# Antibody mutations against a DUF4426 domain-containing protein

The target was a DUF4426 domain-containing protein from Myxococcia: MRAKTAVAALLVGGLVLGSAHASAQTFPASLKGKIITSNSEIQVPSTPKDFVAKLKKQDKSTFKKGDGGYVIHFVAFFNKAVPVDSIGIVVLDDKNEAIAVADVPEQKGNWSLSSQITVDETESPGKKHILQVFYATGKNPVVLAKKEIVLK

The starting antibody Fv, numbered sequentially along its heavy (H:) and light (L:) chains: VH: EVQLVESGGGLVKPGGSLRLSCAASGFSFSLSIMNWVRQAPGKGLEWVGRINPPIAPKPTDYAAPVKGRFTISRDDSKNTLYLQMNSLKSEDTAVYYCTTLRQTGSSTMTRAYWGQGTLVTVSS VL: QSVLTQPPSVSGAPGQRVTISCTGSSSNIGAGNRVYWYQQLPGTAPKLIIYGNSNRASGVPDRFSASKSGPSASLAITGLQAEDEADYYCQSYDISGNRRTVFGTGTKVTVL

Predicted starting complex, target first:
Amino acid sequence: MRAKTAVAALLVGGLVLGSAHASAQTFPASLKGKIITSNSEIQVPSTPKDFVAKLKKQDKSTFKKGDGGYVIHFVAFFNKAVPVDSIGIVVLDDKNEAIAVADVPEQKGNWSLSSQITVDETESPGKKHILQVFYATGKNPVVLAKKEIVLK
Amino acid sequence: EVQLVESGGGLVKPGGSLRLSCAASGFSFSLSIMNWVRQAPGKGLEWVGRINPPIAPKPTDYAAPVKGRFTISRDDSKNTLYLQMNSLKSEDTAVYYCTTLRQTGSSTMTRAYWGQGTLVTVSS
Amino acid sequence: QSVLTQPPSVSGAPGQRVTISCTGSSSNIGAGNRVYWYQQLPGTAPKLIIYGNSNRASGVPDRFSASKSGPSASLAITGLQAEDEADYYCQSYDISGNRRTVFGTGTKVTVL
């Protein structure tokens, strides 16, 4: 059993190399279920050369409160293709409170997302928070990707 | 188009119970934080409580005056928010609104949606 | 403490500027929590006009502006028009216990 089995095509400006699997060849398996975060819009490389290294150079996990709150730009790489039309973005604080949510429509079949979320305030500045991209069918949420961040 | 429509208001005696509903459409209800806010006649807005989306382990929170008497729930299969009100008092007389603050992942802009409200009158 | 204080009313003639104060405490606005502003026309649900201290909501004219300083916030309406006659509420979050939404006491704006 090999971890390189097909992953759906990257739809966020990435290269699609034609195969019925259209998958792991669009992002390395090491990114599966992970999120790259930044204080500014993330530039996703258009070629596979140095893809992970170029993303990691942009990766910032600590955010300061600005006039508009905390603005978190990110690219999420999913652990599975999205099976539904709309997915959610949530930020949880260290007490597991949902302090920000957003929704993103038209995501069925996608393996990645380039997006953003704003957090107005946190009651736990300087503590670890969790950014998650998820979907829910009824009462059973499924996490597609996650990352620990710090809101100062 | 986002719509929130409250129903179930009416006249009830002190100590009675009532259940309000809020029918939601035009957005991903199961991904949202939903709130109940009330407004007594001629008075200001008062937050009643909230319910988080299922991804959040802490499901609900309440204002002190209603804690223990009111229960917020959701049925995501029906896109419906509920407020169960027990042990009603005259000071619970108000228009009850369901409301949500939303953002999309393509913008930092926040939008608010409110229903039209439903009147609850607690009187002997 | 668990409520934000606003003046009960303010008034102005058409074209004038009015301001509405919103006074909180160290457990809400003074803790750095964001301020939102709502307009409520008679017989209607509230409408968001300002979010995140100073950002105008979609479709809100630029004659509405807001700011925050210490434990207090302010909404300004310039070029006052008849349609601005409404009740206005500030809103923030209070952290003196479980996180709670708190509203201001409300201000009636009258256009003379």

All structures and outcomes here are computed predictions, and no binding was measured.

## H:P53→E

H:P53, in CDR-H2, packed against target V101. With glutamate there, predicted binding was much weaker, and the candidate could not be placed reliably on the target. A charge is probably costly on this nonpolar surface, and losing the proline may also have loosened the loop.

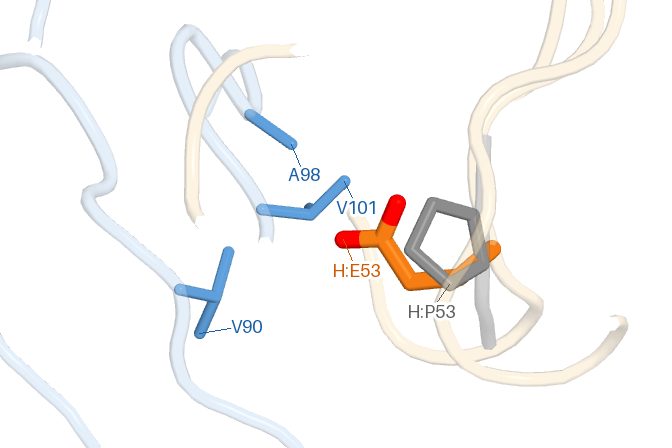
H:P53→E, overlaid on the earlier design's pose near target V90, A98 and V101, with the old side chain gray, the new one orange and target residues blue. Here and below, any dashes link polar atoms that lie close in one sampled model; a bond that most other predictions lack is treated as absent in the text.

## H:S30→G

H:S30, in CDR-H1, only grazed target A136. Removing its side chain left predicted binding about the same, and the starting antibody remained the working design. Glycine made no consistent contact, suggesting that the serine had contributed little.

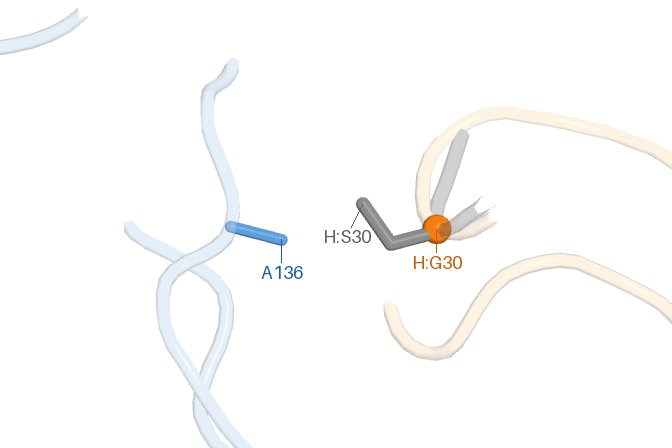
H:S30→G beside target A136.

## H:T108→G

In CDR-H3, H:T108 brushed target Q116 and T118. Predicted binding was stronger with glycine, and this candidate became the working design. Only the faint touch on Q116 remained, so the contacts did not explain the gain. Glycine's backbone freedom may have helped the loop settle.

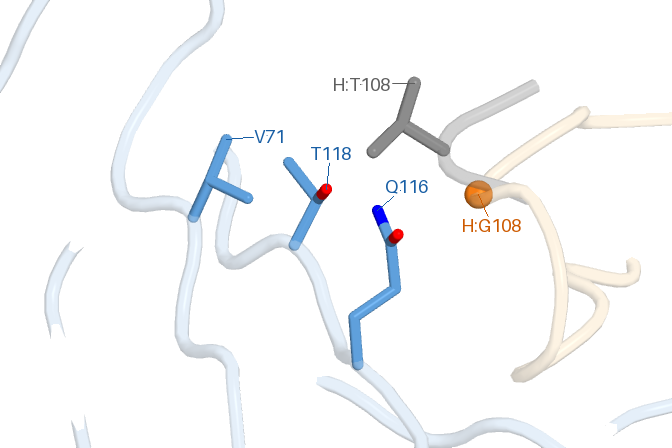
H:T108→G with target V71, Q116 and T118.

## L:N98→V

The backbone of L:N98, in CDR-L3, hydrogen-bonded to target E123. Valine made little difference to predicted binding and was not kept. It scarcely reached E123, and neighboring L:R99 stopped packing against target I99, so both lost contacts appeared dispensable.

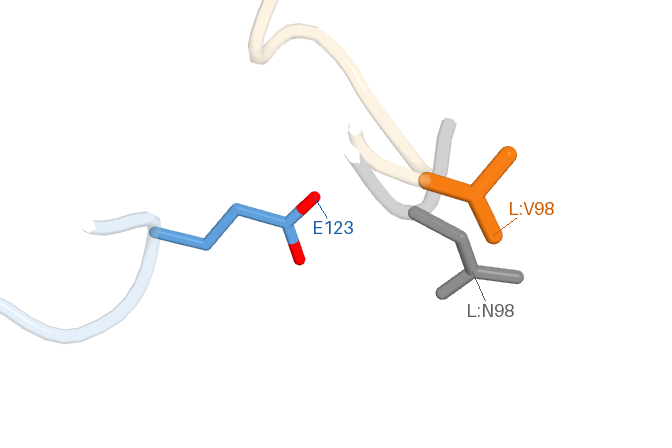
L:N98→V next to target E123.

## H:S28→A/H:I55→F

H:S28, in CDR-H1, hydrogen-bonded to target S86, while H:I55, in CDR-H2, rested on the hydrophobic patch of target V90, F134 and P141. The pair of mutations weakened predicted binding and was discarded.

Alanine packed against target D103, and phenylalanine met the same patch as isoleucine. Elsewhere, H:A56 left target A98, H:K58 lost its salt bridge to target E97, and L:N98 lost its bond to target E123. The bulkier ring may have displaced CDR-H2, but its effect could not be separated from that of the missing hydroxyl.

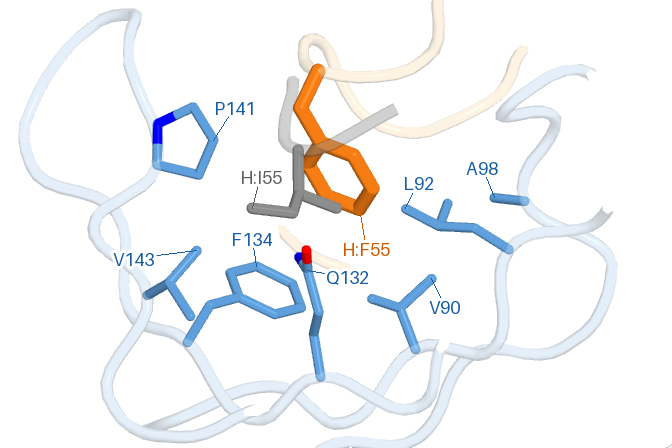
H:I55→F among target V90, L92, A98, Q132, F134, P141 and V143.

## L:R34→D

L:R34, in CDR-L1, packed against target G68 and D120 and formed a salt bridge with the latter. Predicted binding hardly moved when the charge was reversed, and the working design stood.

Aspartate kept the packing but put a negative charge near D120, and the bond from L:N98 to target E123 disappeared. The salt bridge was apparently worth little, perhaps because water screened it.

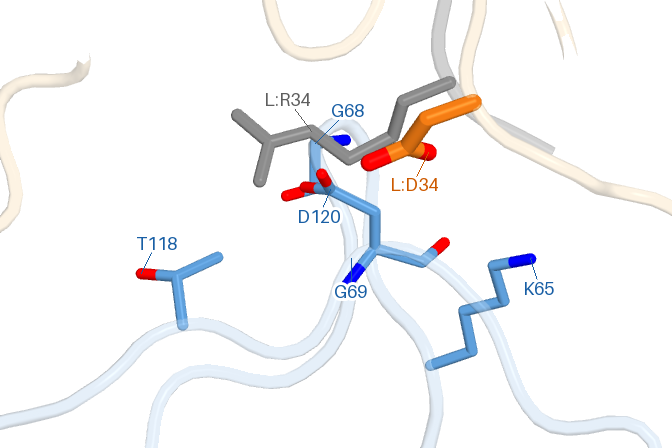
L:R34→D near target K65, G68, G69, T118 and D120.

## H:S32→T/H:N52→L

H:S32, in CDR-H1, had no regular target contact, and H:N52, in CDR-H2, packed against target A98. This candidate matched the working design in predicted binding and was not adopted.

Threonine just reached target D103, and leucine only skimmed A98. L:R34 gained packing on target T118, while L:Y36 lost its hydrogen bond to target D120. The contacts of H:A56 with A98 and H:K58 with target E97 vanished again, so their loss alone probably did not explain the weaker prediction for H:S28→A/H:I55→F.

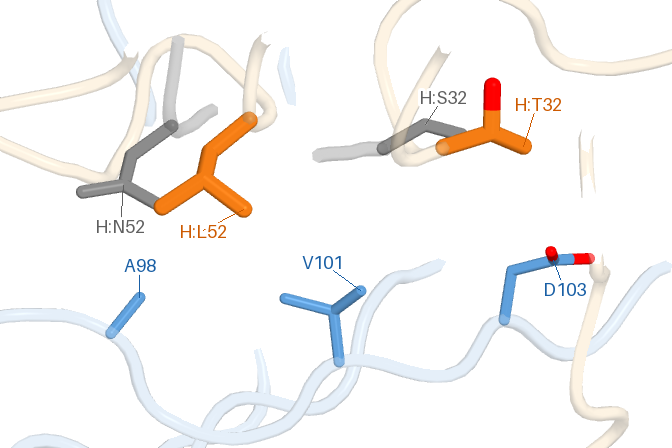
H:S32→T/H:N52→L with target A98, V101 and D103.

## L:Y93→K

L:Y93, in CDR-L3, lay against the acidic target residues D120 and E121. Lysine made predicted binding much stronger and entered the working design.

It packed against E121 alone, and the backbone of L:R34 gained a hydrogen bond to that residue. Bonds from L:N33 to target K65 and from L:N98 to target E123 were lost. Although the lysine showed no salt bridge, a flexible, positive side chain probably suited this acidic loop better than an aromatic ring.

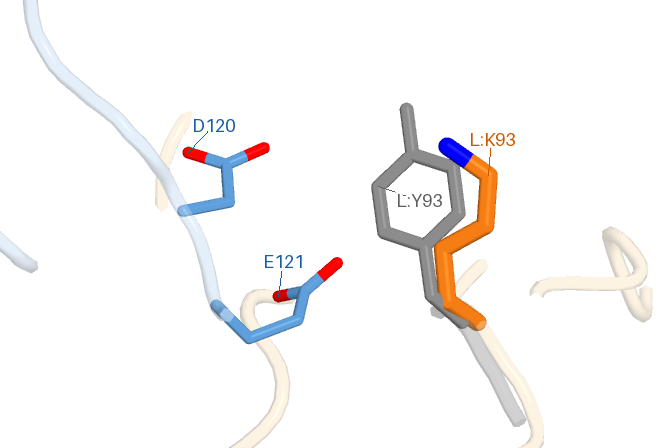
L:Y93→K beside target D120 and E121.

## L:G32→Y

L:G32, in CDR-L1, hydrogen-bonded through its backbone to target K65. Predicted binding was weaker with tyrosine, so glycine stayed. The bond to K65 survived, but the ring added no contact, and L:R34 lost its backbone bond to target E121. The larger residue may have disturbed the loop in this setting.

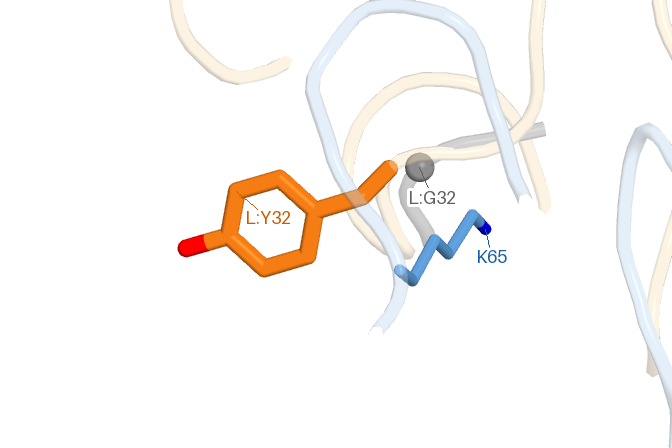
L:G32→Y near target K65.

## H:G105→P

H:G105, in CDR-H3, formed hydrogen bonds with the backbones of target D103 and Q116 and, through its own backbone, with target S115. Proline left predicted binding essentially unchanged and was not carried forward.

Proline lacks the amide hydrogen that a backbone normally donates. These bonds disappeared, as did the backbone bond between H:Q103 and target D103. New packing against target I89 and A102 may have compensated.

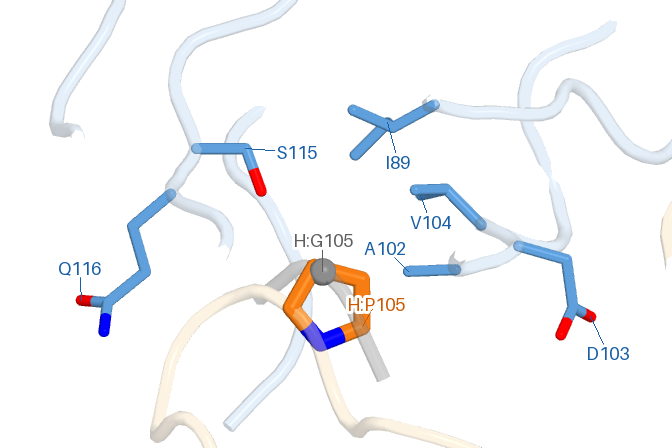
H:G105→P among target I89, A102, D103, V104, S115 and Q116.

## H:R102→L/L:R34→T

H:R102, in CDR-H3, formed a salt bridge with target D103. L:R34 formed one with target D120, touched the target's D67–G69 loop, and bonded through its backbone to target E121. Replacing both arginines strengthened predicted binding, giving a new working design.

Leucine packed along target V101, A102 and D103, while threonine kept the packing on D120 and the backbone bond to E121. H:S28 switched its hydrogen bond from target S86 to D103, and H:I33 gained contact with target A98. H:L31 drew away from S86, and L:I95 from target E123. Nonpolar packing along the strand may have outweighed the lost salt bridges, though neither mutation was tested alone.

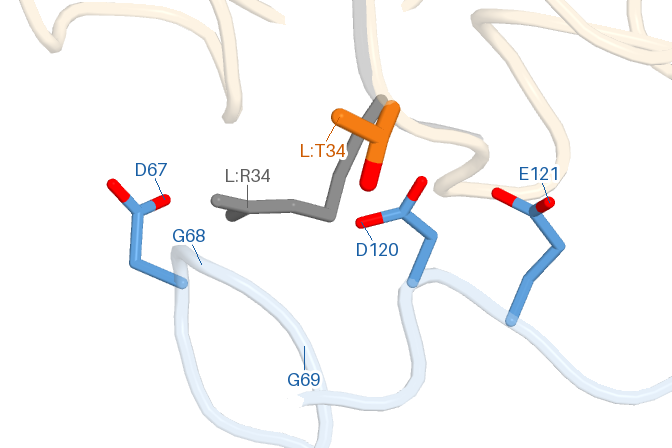
L:R34→T with target D67, G68, G69, D120 and E121.

## H:R50→P/H:S107→H

H:R50, in CDR-H2, formed a salt bridge with target E97, and H:S107, in CDR-H3, lightly touched target Q116. Together the mutations gave weaker predicted binding and were dropped.

Proline made no lasting target contact, H:P57 left target N96, and H:G105 lost its bond to target S115. New hydrogen bonds did not make up the difference, among them backbone bonds from H:H107 and H:S106 to Q116. Losing the salt bridge or straining the backbone with proline were plausible causes, but the histidine could not be ruled out.

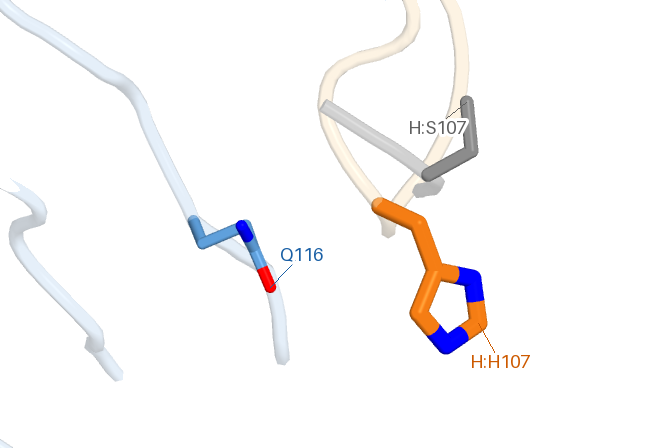
H:S107→H beside target Q116.

## L:G32→Y with L:T34 present

L:G32 still bonded through its backbone to target K65, but the working design now carried H:L102 and L:T34. This time tyrosine had no appreciable effect on predicted binding, and glycine was retained.

The K65 bond persisted, L:T34 gained a hydrogen bond to target E121, and H:D61 no longer sat near the like charge of target E97. The ring again added no contact. Its earlier cost may have depended on its surroundings, such as the long arginine at L:34.

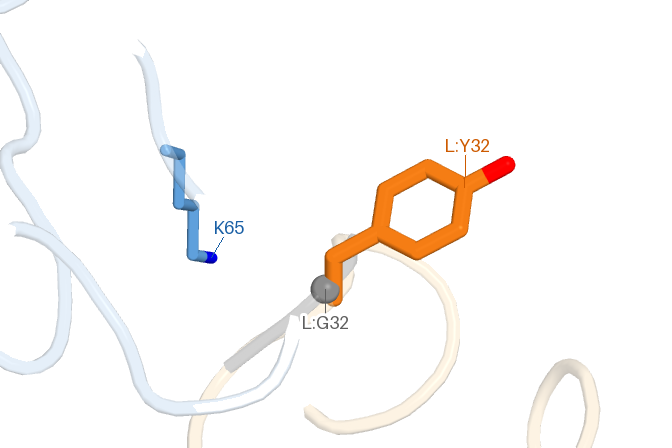
L:G32→Y next to target K65.

## L:I95→K

L:I95, in CDR-L3, by now made only glancing contact with target E123. Predicted binding stayed level with lysine, which was not kept. It packed against E123 without forming a salt bridge, while L:R99 lost its backbone bond to that residue. The two changes may have offset each other.

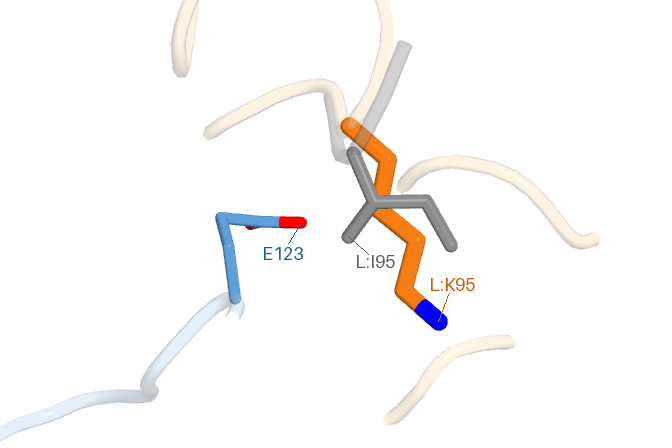
L:I95→K beside target E123.

## The final design

The best design carried H:R102→L/H:T108→G/L:R34→T/L:Y93→K. Its interface was modelled with confidence, and its predicted binding was much stronger than that of the starting antibody.

Its sequences were: VH: EVQLVESGGGLVKPGGSLRLSCAASGFSFSLSIMNWVRQAPGKGLEWVGRINPPIAPKPTDYAAPVKGRFTISRDDSKNTLYLQMNSLKSEDTAVYYCTTLLQTGSSGMTRAYWGQGTLVTVSS VL: QSVLTQPPSVSGAPGQRVTISCTGSSSNIGAGNTVYWYQQLPGTAPKLIIYGNSNRASGVPDRFSASKSGPSASLAITGLQAEDEADYYCQSKDISGNRRTVFGTGTKVTVL

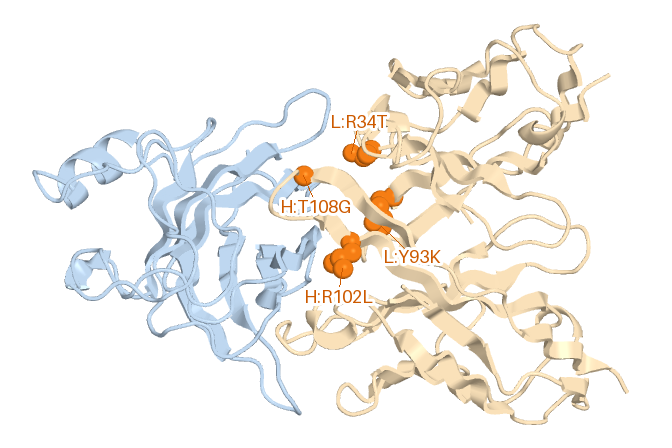
The final complex, with the target pale blue, the antibody pale orange and side chains that differ from the start as orange spheres.

## What the target wants from a binder

The predictions favored nonpolar heavy-chain residues against the target's strands: H:L31 on I87, G88 and F134, H:I55 on V90, F134 and P141, and H:I33 and H:L102 around V101. H:Q103 and H:G105 added backbone pairing around target D103, although H:P105 could trade much of it for packing. Glycine was preferred to threonine at H:108.

Positive charge was favored selectively. Lysine at L:93, beside target E121, gave the largest predicted gain, and H:R50, H:K58 and H:R111 formed salt bridges with target E97 or D103. Yet charge at L:34 mattered little, and lysine at L:95 added nothing.

The predictions argued most strongly against replacing H:P53 with glutamate beside target V101. Tyrosine at L:32 was neutral at best. H:S28→A/H:I55→F and H:R50→P/H:S107→H were disfavored as pairs, with the part played by each mutation unresolved.